Student: The target is nitrogen regulatory protein P-II from Sediminispirochaeta.

Target sequence: MIEMNIIANQSIEEDIIEVLEARGFRDNFSLFSPLFGRGRHGRREASAIWPEKNVMFYIVMEDDQIDVLVADLKMLKEKFEQEGIRCYVKRDISRLL

Starting minibinder: DIDSFPGMNAEERQRFAEYLLNNPRAAREVMRLLPGNEGFHRNVREFREAKAAGDEKRADRAAFFVLLYIHMRVQEERAARAAAQ

Structure prediction before any mutation:
């Protein structure tokens, strides 16, 4: 099994949900919102007063589901390059309960 | 050509979505691929509403997902055909 974490700007939360639902991940992800993050050190106007709000999606899936979902997320990333989407995976996990 | 979808920009996506939804033969094939798909039909309505309102961002988002649903179904049918041989 694979554990996937998607971290993105809160402004694209619903776009990521649509991709997940289209691929059949309707009720099998967890959403952590809001997350407060720092994208860039040294932004004088915004970073100290109005930190960027992110979201994180936590999804566990079978190994054969990852390639199609990553391709879809790459298309979203190209569309939302300034907002940013990061995707991290950990492989070889097991569900114990 | 739906295979070109991943490389399309916003203008290209909207033009292609309009073609697929408004050309009678293409629209019939799309409806055969996506019968009763709620996400697809929601995005078709959103695309038409956004175009009528002149809302470029909404129209692009809706076109993206219209094409994504179609692209997914075409890929699934091709994979099913290949597996049957």
């Amino acid at each position: 099994m694979i554990e996937m974490n998607i971290i993105a700007n809160q402004s694209i939360e619903e776009d990521i949900i649509e991709v997940l639902e289209a691929r059949g991940f309707r009720d099998n992800f967890s959403l952590f919102s809001p997350l407060f993050g720092r994208g860039r050190h040294g932004r004088r106007e915004a970073s100290a007063i109005w930190p960027e709000k992110n979201v994180m999606f936590y999804i566990v899936m079978e190994d054969d589901q990852i390639d199609v979902l990553v391709a879809d997320l790459k298309m979203l990333k190209e569309k939302f390059e300034q907002e940013g989407i990061r995707c991290y995976v950990k492989r070889d996990i097991s569900r114990l309960l | 050509d739906i295979d070109s979808f991943p490389g399309m920009n916003a203008e290209e996506r909207q033009r292609f979505a309009e073609y697929l939804l408004n050309n009678p033969r293409a629209a019939r094939e799309v409806m055969r691929l996506l019968p009763g798909n709620e996400g697809f039909h929601r995005n078709v309505r959103e695309f038409r509403e956004a175009k009528a309102a002149g809302d470029e961002k909404r129209a692009d988002r809706a076109a993206f997902f219209v094409l994504l649903y179609i692209h997914m179904r075409v890929q699934e049918e091709r994979a099913a055909r290949a597996a049957a041989q």

Tutor: The structures and binding effects, however plausible, are computed predictions, not measurements.

Student: Binder Phe65 rests against target Asp15, Glu18 and Val19. Does predicted binding get worse or better with p.Phe65Tyr?

Tutor: Much worse, most likely. No reliable binding pose emerges. The added hydroxyl may be hard to accommodate beside the target's nonpolar Val19.

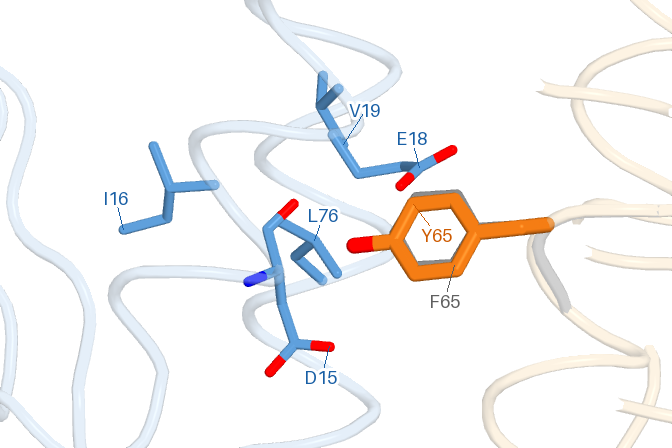
p.Phe65Tyr overlaid on the template pose, with the old side chain gray, the new orange, and target residues including Asp15, Glu18 and Val19 blue. In every panel, a dashed line is a polar contact in that particular model; the discussion ignores those that don't recur across predictions.

Student: Binder Met72 lies against target Ala22 and Arg23. Is p.Met72Gln expected to keep, gain or lose binding?

Tutor: It is likely to lose a great deal, with no convincing complex. Glutamine is similar in length, but its polar amide probably suits this surface less well.

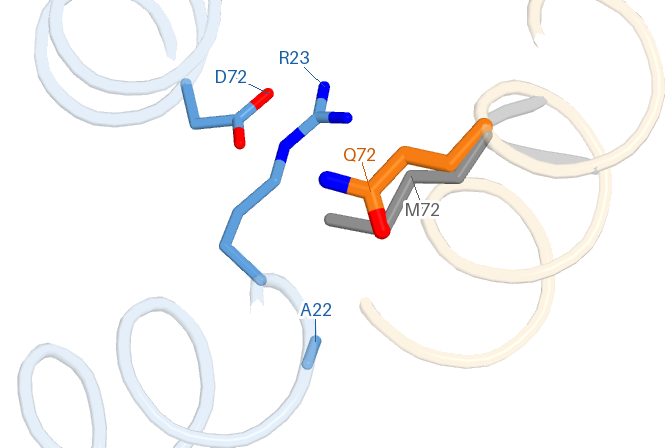
p.Met72Gln on the template pose, beside target Ala22, Arg23 and Asp72.

Student: Binder Tyr69 hydrogen-bonds to target Glu18 and touches Ala22. Which is predicted to bind more strongly, p.Tyr69Met or the template, our best design so far?

Tutor: The template, by a wide predicted margin. The mutant cannot be placed reliably, perhaps because methionine lacks both the ring and the hydrogen-bonding hydroxyl.

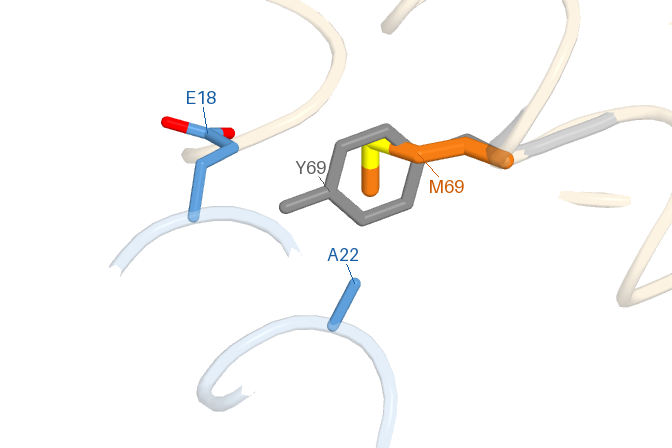
p.Tyr69Met on the template pose, beside target Glu18 and Ala22.

Student: Binder Arg42 forms a salt bridge with target Glu18, Tyr69's partner. Is p.Arg42Gly/p.Tyr69Lys tolerated without loss of computed affinity?

Tutor: No, predicted affinity falls sharply, and the pose is uncertain. Lysine's charge apparently cannot replace two partners of Glu18, though either edit could be responsible.

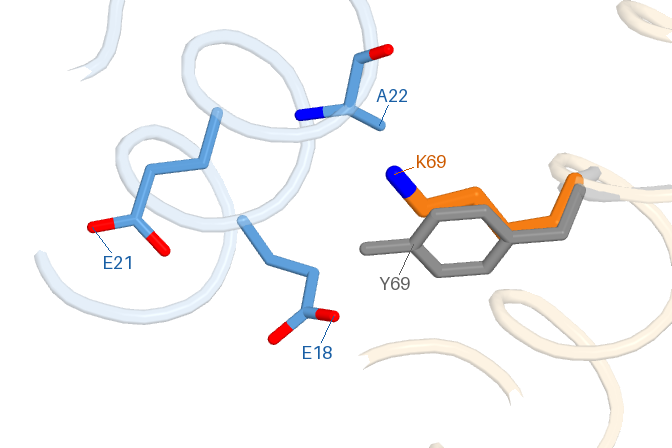
p.Tyr69Lys on the template pose, beside target Glu18, Glu21 and Ala22.

Student: Binder Phe64 contacts target Met75, Leu76 and Lys79, while binder Leu68 grazes target Val19, Asp72 and Met75. Does p.Phe64Leu/p.Leu68Glu weaken the modelled interaction?

Tutor: Yes, severely in the prediction, leaving no dependable pose. Losing the ring may cost packing, and glutamate may repel target Asp72.

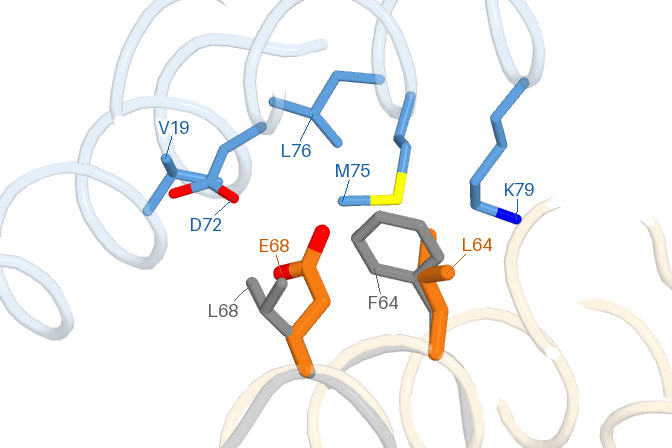
p.Phe64Leu/p.Leu68Glu on the template pose, beside target Val19, Asp72, Met75, Leu76 and Lys79.

Student: Back at binder Phe65, against target Asp15, Glu18 and Val19, is predicted binding worse or better with p.Phe65Arg?

Tutor: Far worse, most likely, with no credible pose. Despite the neighboring acids, positive charge seems a poor substitute for nonpolar packing.

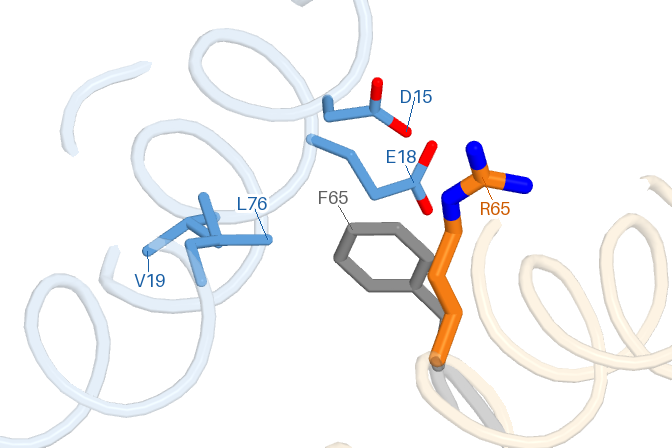
p.Phe65Arg on the template pose, beside target Asp15, Glu18 and Val19.

Student: Binder Gly7, in helix 1, has no persistent target contact. What is expected of p.Gly7Asp?

Tutor: It is predicted to gain binding, and becomes the template. Asp7 makes no lasting contact either, so the contacts leave this gain unexplained.

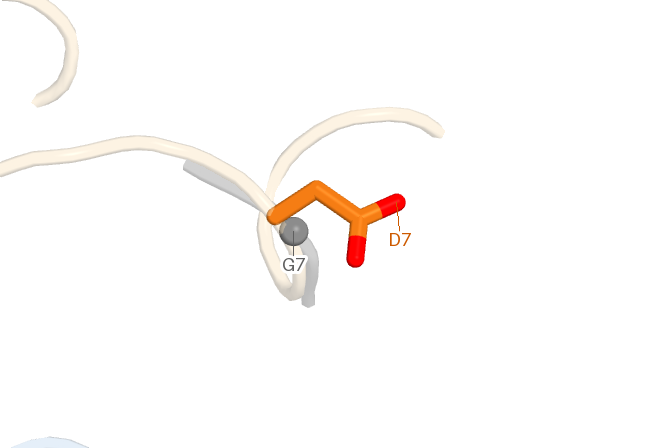
p.Gly7Asp, with no target residue close enough to draw.

Student: Binder Arg13 sits near the like-charged target Lys79, and binder Met72 meets target Ala22 and Arg23. How does p.Arg13Trp/p.Met72Gln rank against the template?

Tutor: The template appears stronger in the prediction. Trp13 finds no stable partner, while Gln72 contacts target Arg23 and hydrogen-bonds to Asp72. Binder Leu68 and His71 settle against target Met75, which binder Phe5 and Pro6 release. Given its earlier result alone, p.Met72Gln plausibly contributes to the loss.

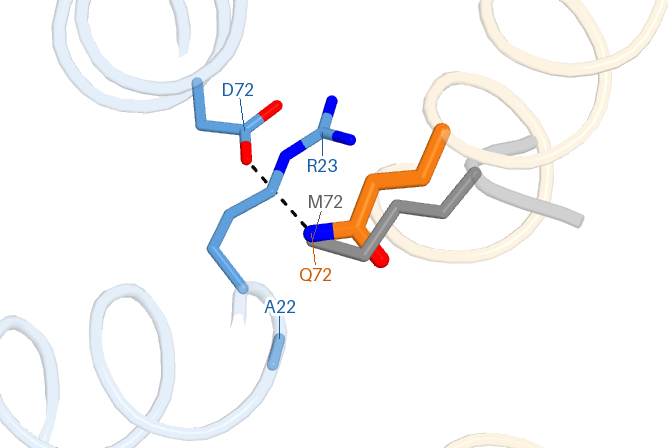
p.Met72Gln beside target Ala22, Arg23 and Asp72.

Student: Binder Ala17 has no regular target contact, and Leu68 only brushes target Val19, Asp72 and Met75. Is p.Ala17Val/p.Leu68Phe tolerated?

Tutor: Yes, and predicted affinity even improves, so both edits enter the template. Phe68 presses against target Val19, Ala22, Asp72 and Met75, and binder Tyr69 adds packing against target Glu18. The larger ring probably fills spare room. Val17 has no steady partner, but its contribution is not separated.

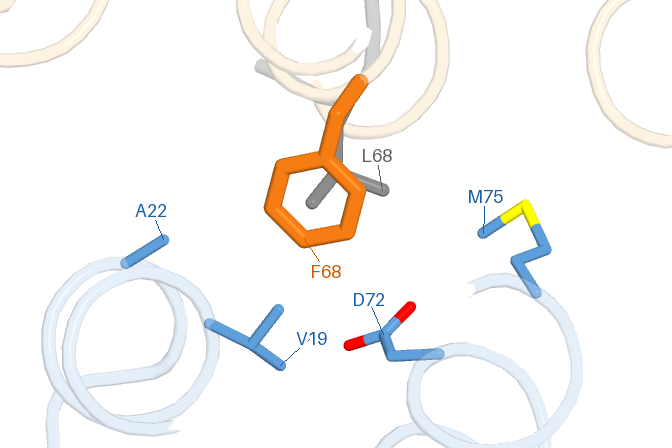
p.Leu68Phe beside target Val19, Ala22, Asp72 and Met75.

Student: Binder Ala10, in helix 2, makes no consistent target contact. Is p.Ala10Leu expected to weaken the interaction?

Tutor: No, the modelled interaction is essentially unaffected. Leucine does not engage the target either, and the template keeps alanine.

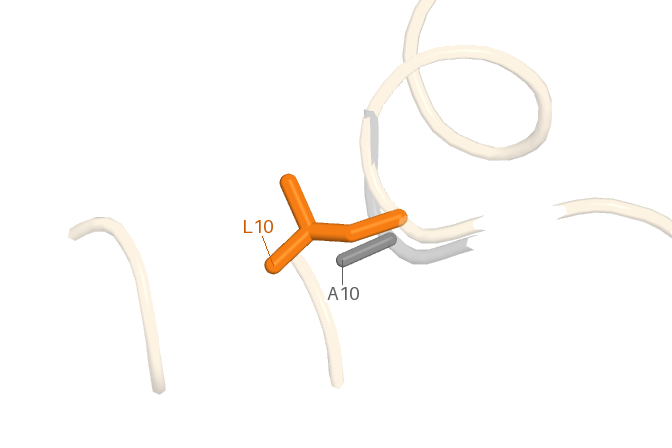
p.Ala10Leu, with no target residue near enough to show.

Student: Binder Phe5 touches target Met75, and binder Phe68 spans target Val19, Ala22, Asp72 and Met75. Is computed binding worse or better with p.Phe5Tyr/p.Phe68Leu?

Tutor: Much worse, most likely. Tyr5 still meets Met75, but Leu68 only skims Val19 and Asp72, and binder Tyr69 loses its packing against target Glu18. This again suggests that position 68 needs bulk, although Tyr5 may share the blame.

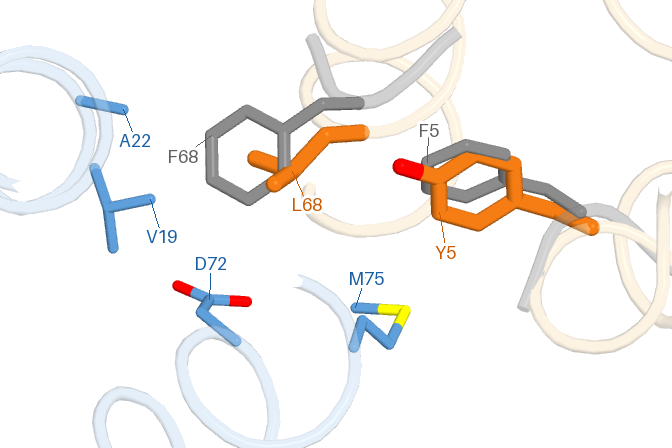
p.Phe5Tyr/p.Phe68Leu beside target Val19, Ala22, Asp72 and Met75.

Student: With binder Phe5 on target Met75 and binder Arg42 paired with target Glu18, is p.Phe5Leu/p.Arg42Tyr expected to keep, gain or lose binding?

Tutor: It is predicted to lose binding. Leu5 retains Met75, but Tyr42 has no stable contact, and binder Phe68 leaves target Ala22. Binder Arg13 and His71 gain packing against target Lys79 and Met75, respectively, perhaps too little to offset the missing salt bridge.

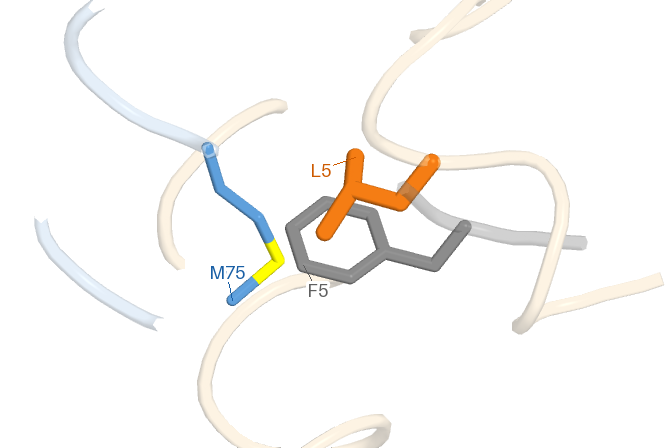
p.Phe5Leu beside target Met75.

Student: Binder Ala10 lacks a target partner, and Arg13 holds its positive charge near target Lys79. Which is expected to bind more strongly, p.Ala10Leu/p.Arg13Ile or the template?

Tutor: The mutant is predicted to be stronger and becomes the template. Leu10 rests on target Lys79 and Phe80, and Ile13 on Lys79. That lysine trades its salt bridge with binder Asp60 for hydrogen bonds to the backbone of binder Pro6 and Met8. Since p.Ala10Leu alone changes little, p.Arg13Ile seems necessary, possibly because removing repulsion lets this region close around Lys79.

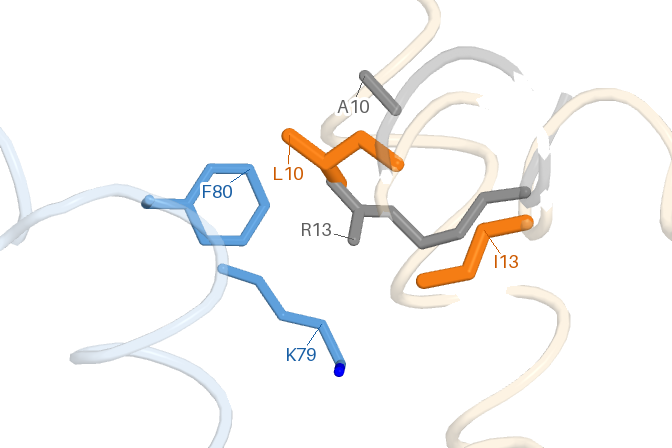
p.Ala10Leu/p.Arg13Ile beside target Lys79 and Phe80.

Student: Binder Phe5 contacts target Met75, and binder Phe65 covers target Asp15, Glu18 and Val19. Is p.Phe5Ile/p.Phe65Lys tolerated without loss of modelled affinity?

Tutor: No, affinity is predicted to drop. Lys65 forms salt bridges with Asp15 and Glu18 but gives up Val19. Ile5 makes a backbone hydrogen bond to target Lys79, while binder positions 5, 6 and 68 lose target Met75. The new polar contacts apparently do not repay the lost packing.

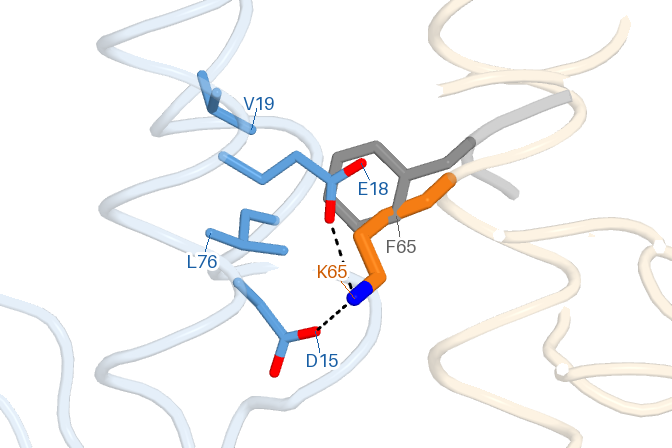
p.Phe65Lys beside target Asp15, Glu18 and Val19.

Student: Binder Arg42 and Phe65 both engage target Glu18, by charge and packing respectively. Does p.Arg42His/p.Phe65Asp weaken the computed interaction?

Tutor: Yes, it is expected to weaken greatly, and no trustworthy pose remains. Histidine probably cannot sustain the salt bridge, and aspartate would face the like charges of target Asp15 and Glu18.

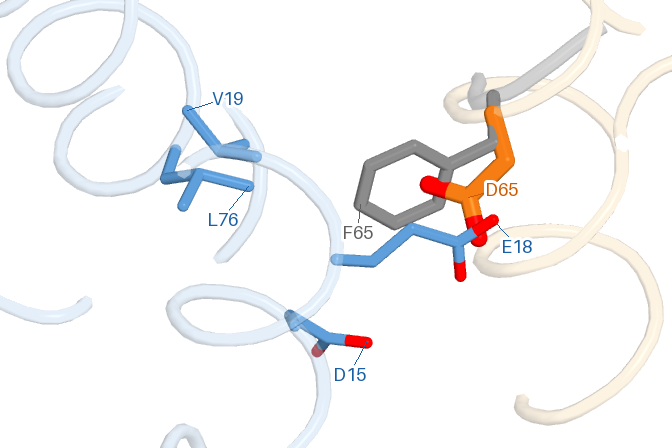
p.Phe65Asp on the template pose, beside target Asp15, Glu18 and Val19.

Student: Binder Leu10 lies on target Lys79 and Phe80, and binder Met72 on target Ala22 and Arg23. Is predicted binding worse or better with p.Leu10Glu/p.Met72Arg?

Tutor: Far worse, most likely. Glu10 scarcely reaches Lys79, which loses its hydrogen bonds to the binder backbone. Arg72 keeps its packing, hydrogen-bonds to Ala22's backbone and pairs with target Asp72, but sits near the positive Arg23. Lost packing at position 10, that repulsion, or both may outweigh the gains.

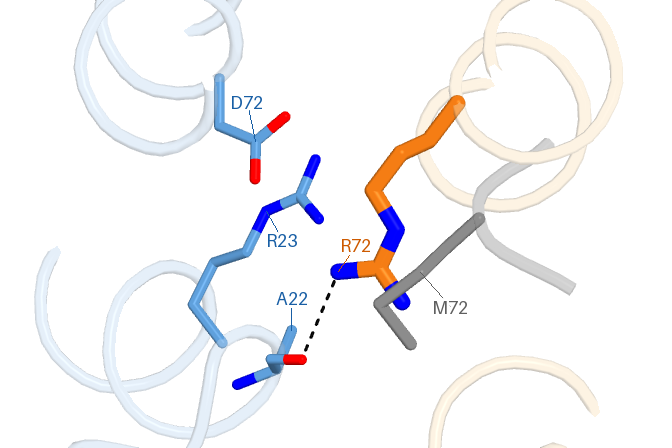
p.Met72Arg beside target Ala22, Arg23 and Asp72.

Student: Which design is best overall?

Tutor: The one carrying p.Gly7Asp/p.Ala10Leu/p.Arg13Ile/p.Ala17Val/p.Leu68Phe, predicted to bind far better than the start.

Its sequence: DIDSFPDMNLEEIQRFVEYLLNNPRAAREVMRLLPGNEGFHRNVREFREAKAAGDEKRADRAAFFVLFYIHMRVQEERAARAAAQ

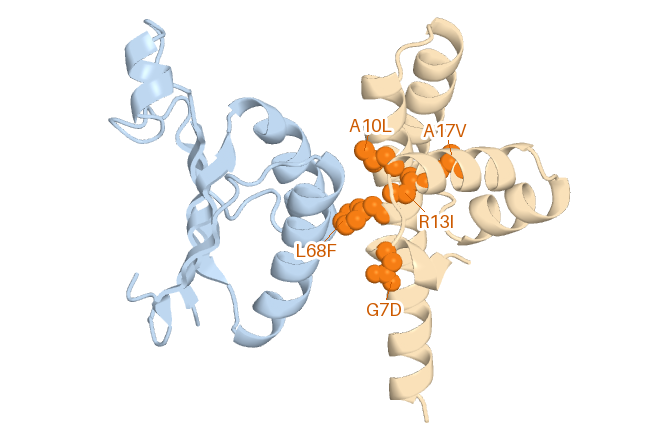
The final complex, with the target pale blue, the binder pale orange and side chains differing from the start as orange spheres.

Student: What does this target want from a binder?

Tutor: The predictions favor a largely nonpolar face on binder helix 5: Phe64, Phe65, Phe68 and Met72, covering the target surface around Val19, Ala22, Met75 and Leu76. Alongside it, target Glu18 takes a salt bridge from binder Arg42 and hydrogen bonds from binder Asn43 and Tyr69, while target Asp15 pairs with binder Arg61.

They also favor binder Phe5 and Pro6 against target Met75, and aliphatic side chains at binder positions 10 and 13 around target Lys79, which bonds to the binder backbone. Binder Asp7 helps for reasons the contacts do not reveal.

They argue against polar or charged replacements at binder positions 65 and 72, even where salt bridges form, and against losing Tyr69. With less certainty, since those edits come in pairs, they also discourage shrinking Phe64 or Phe68, removing Arg42, and placing an acid at position 10 or a positive charge at 13.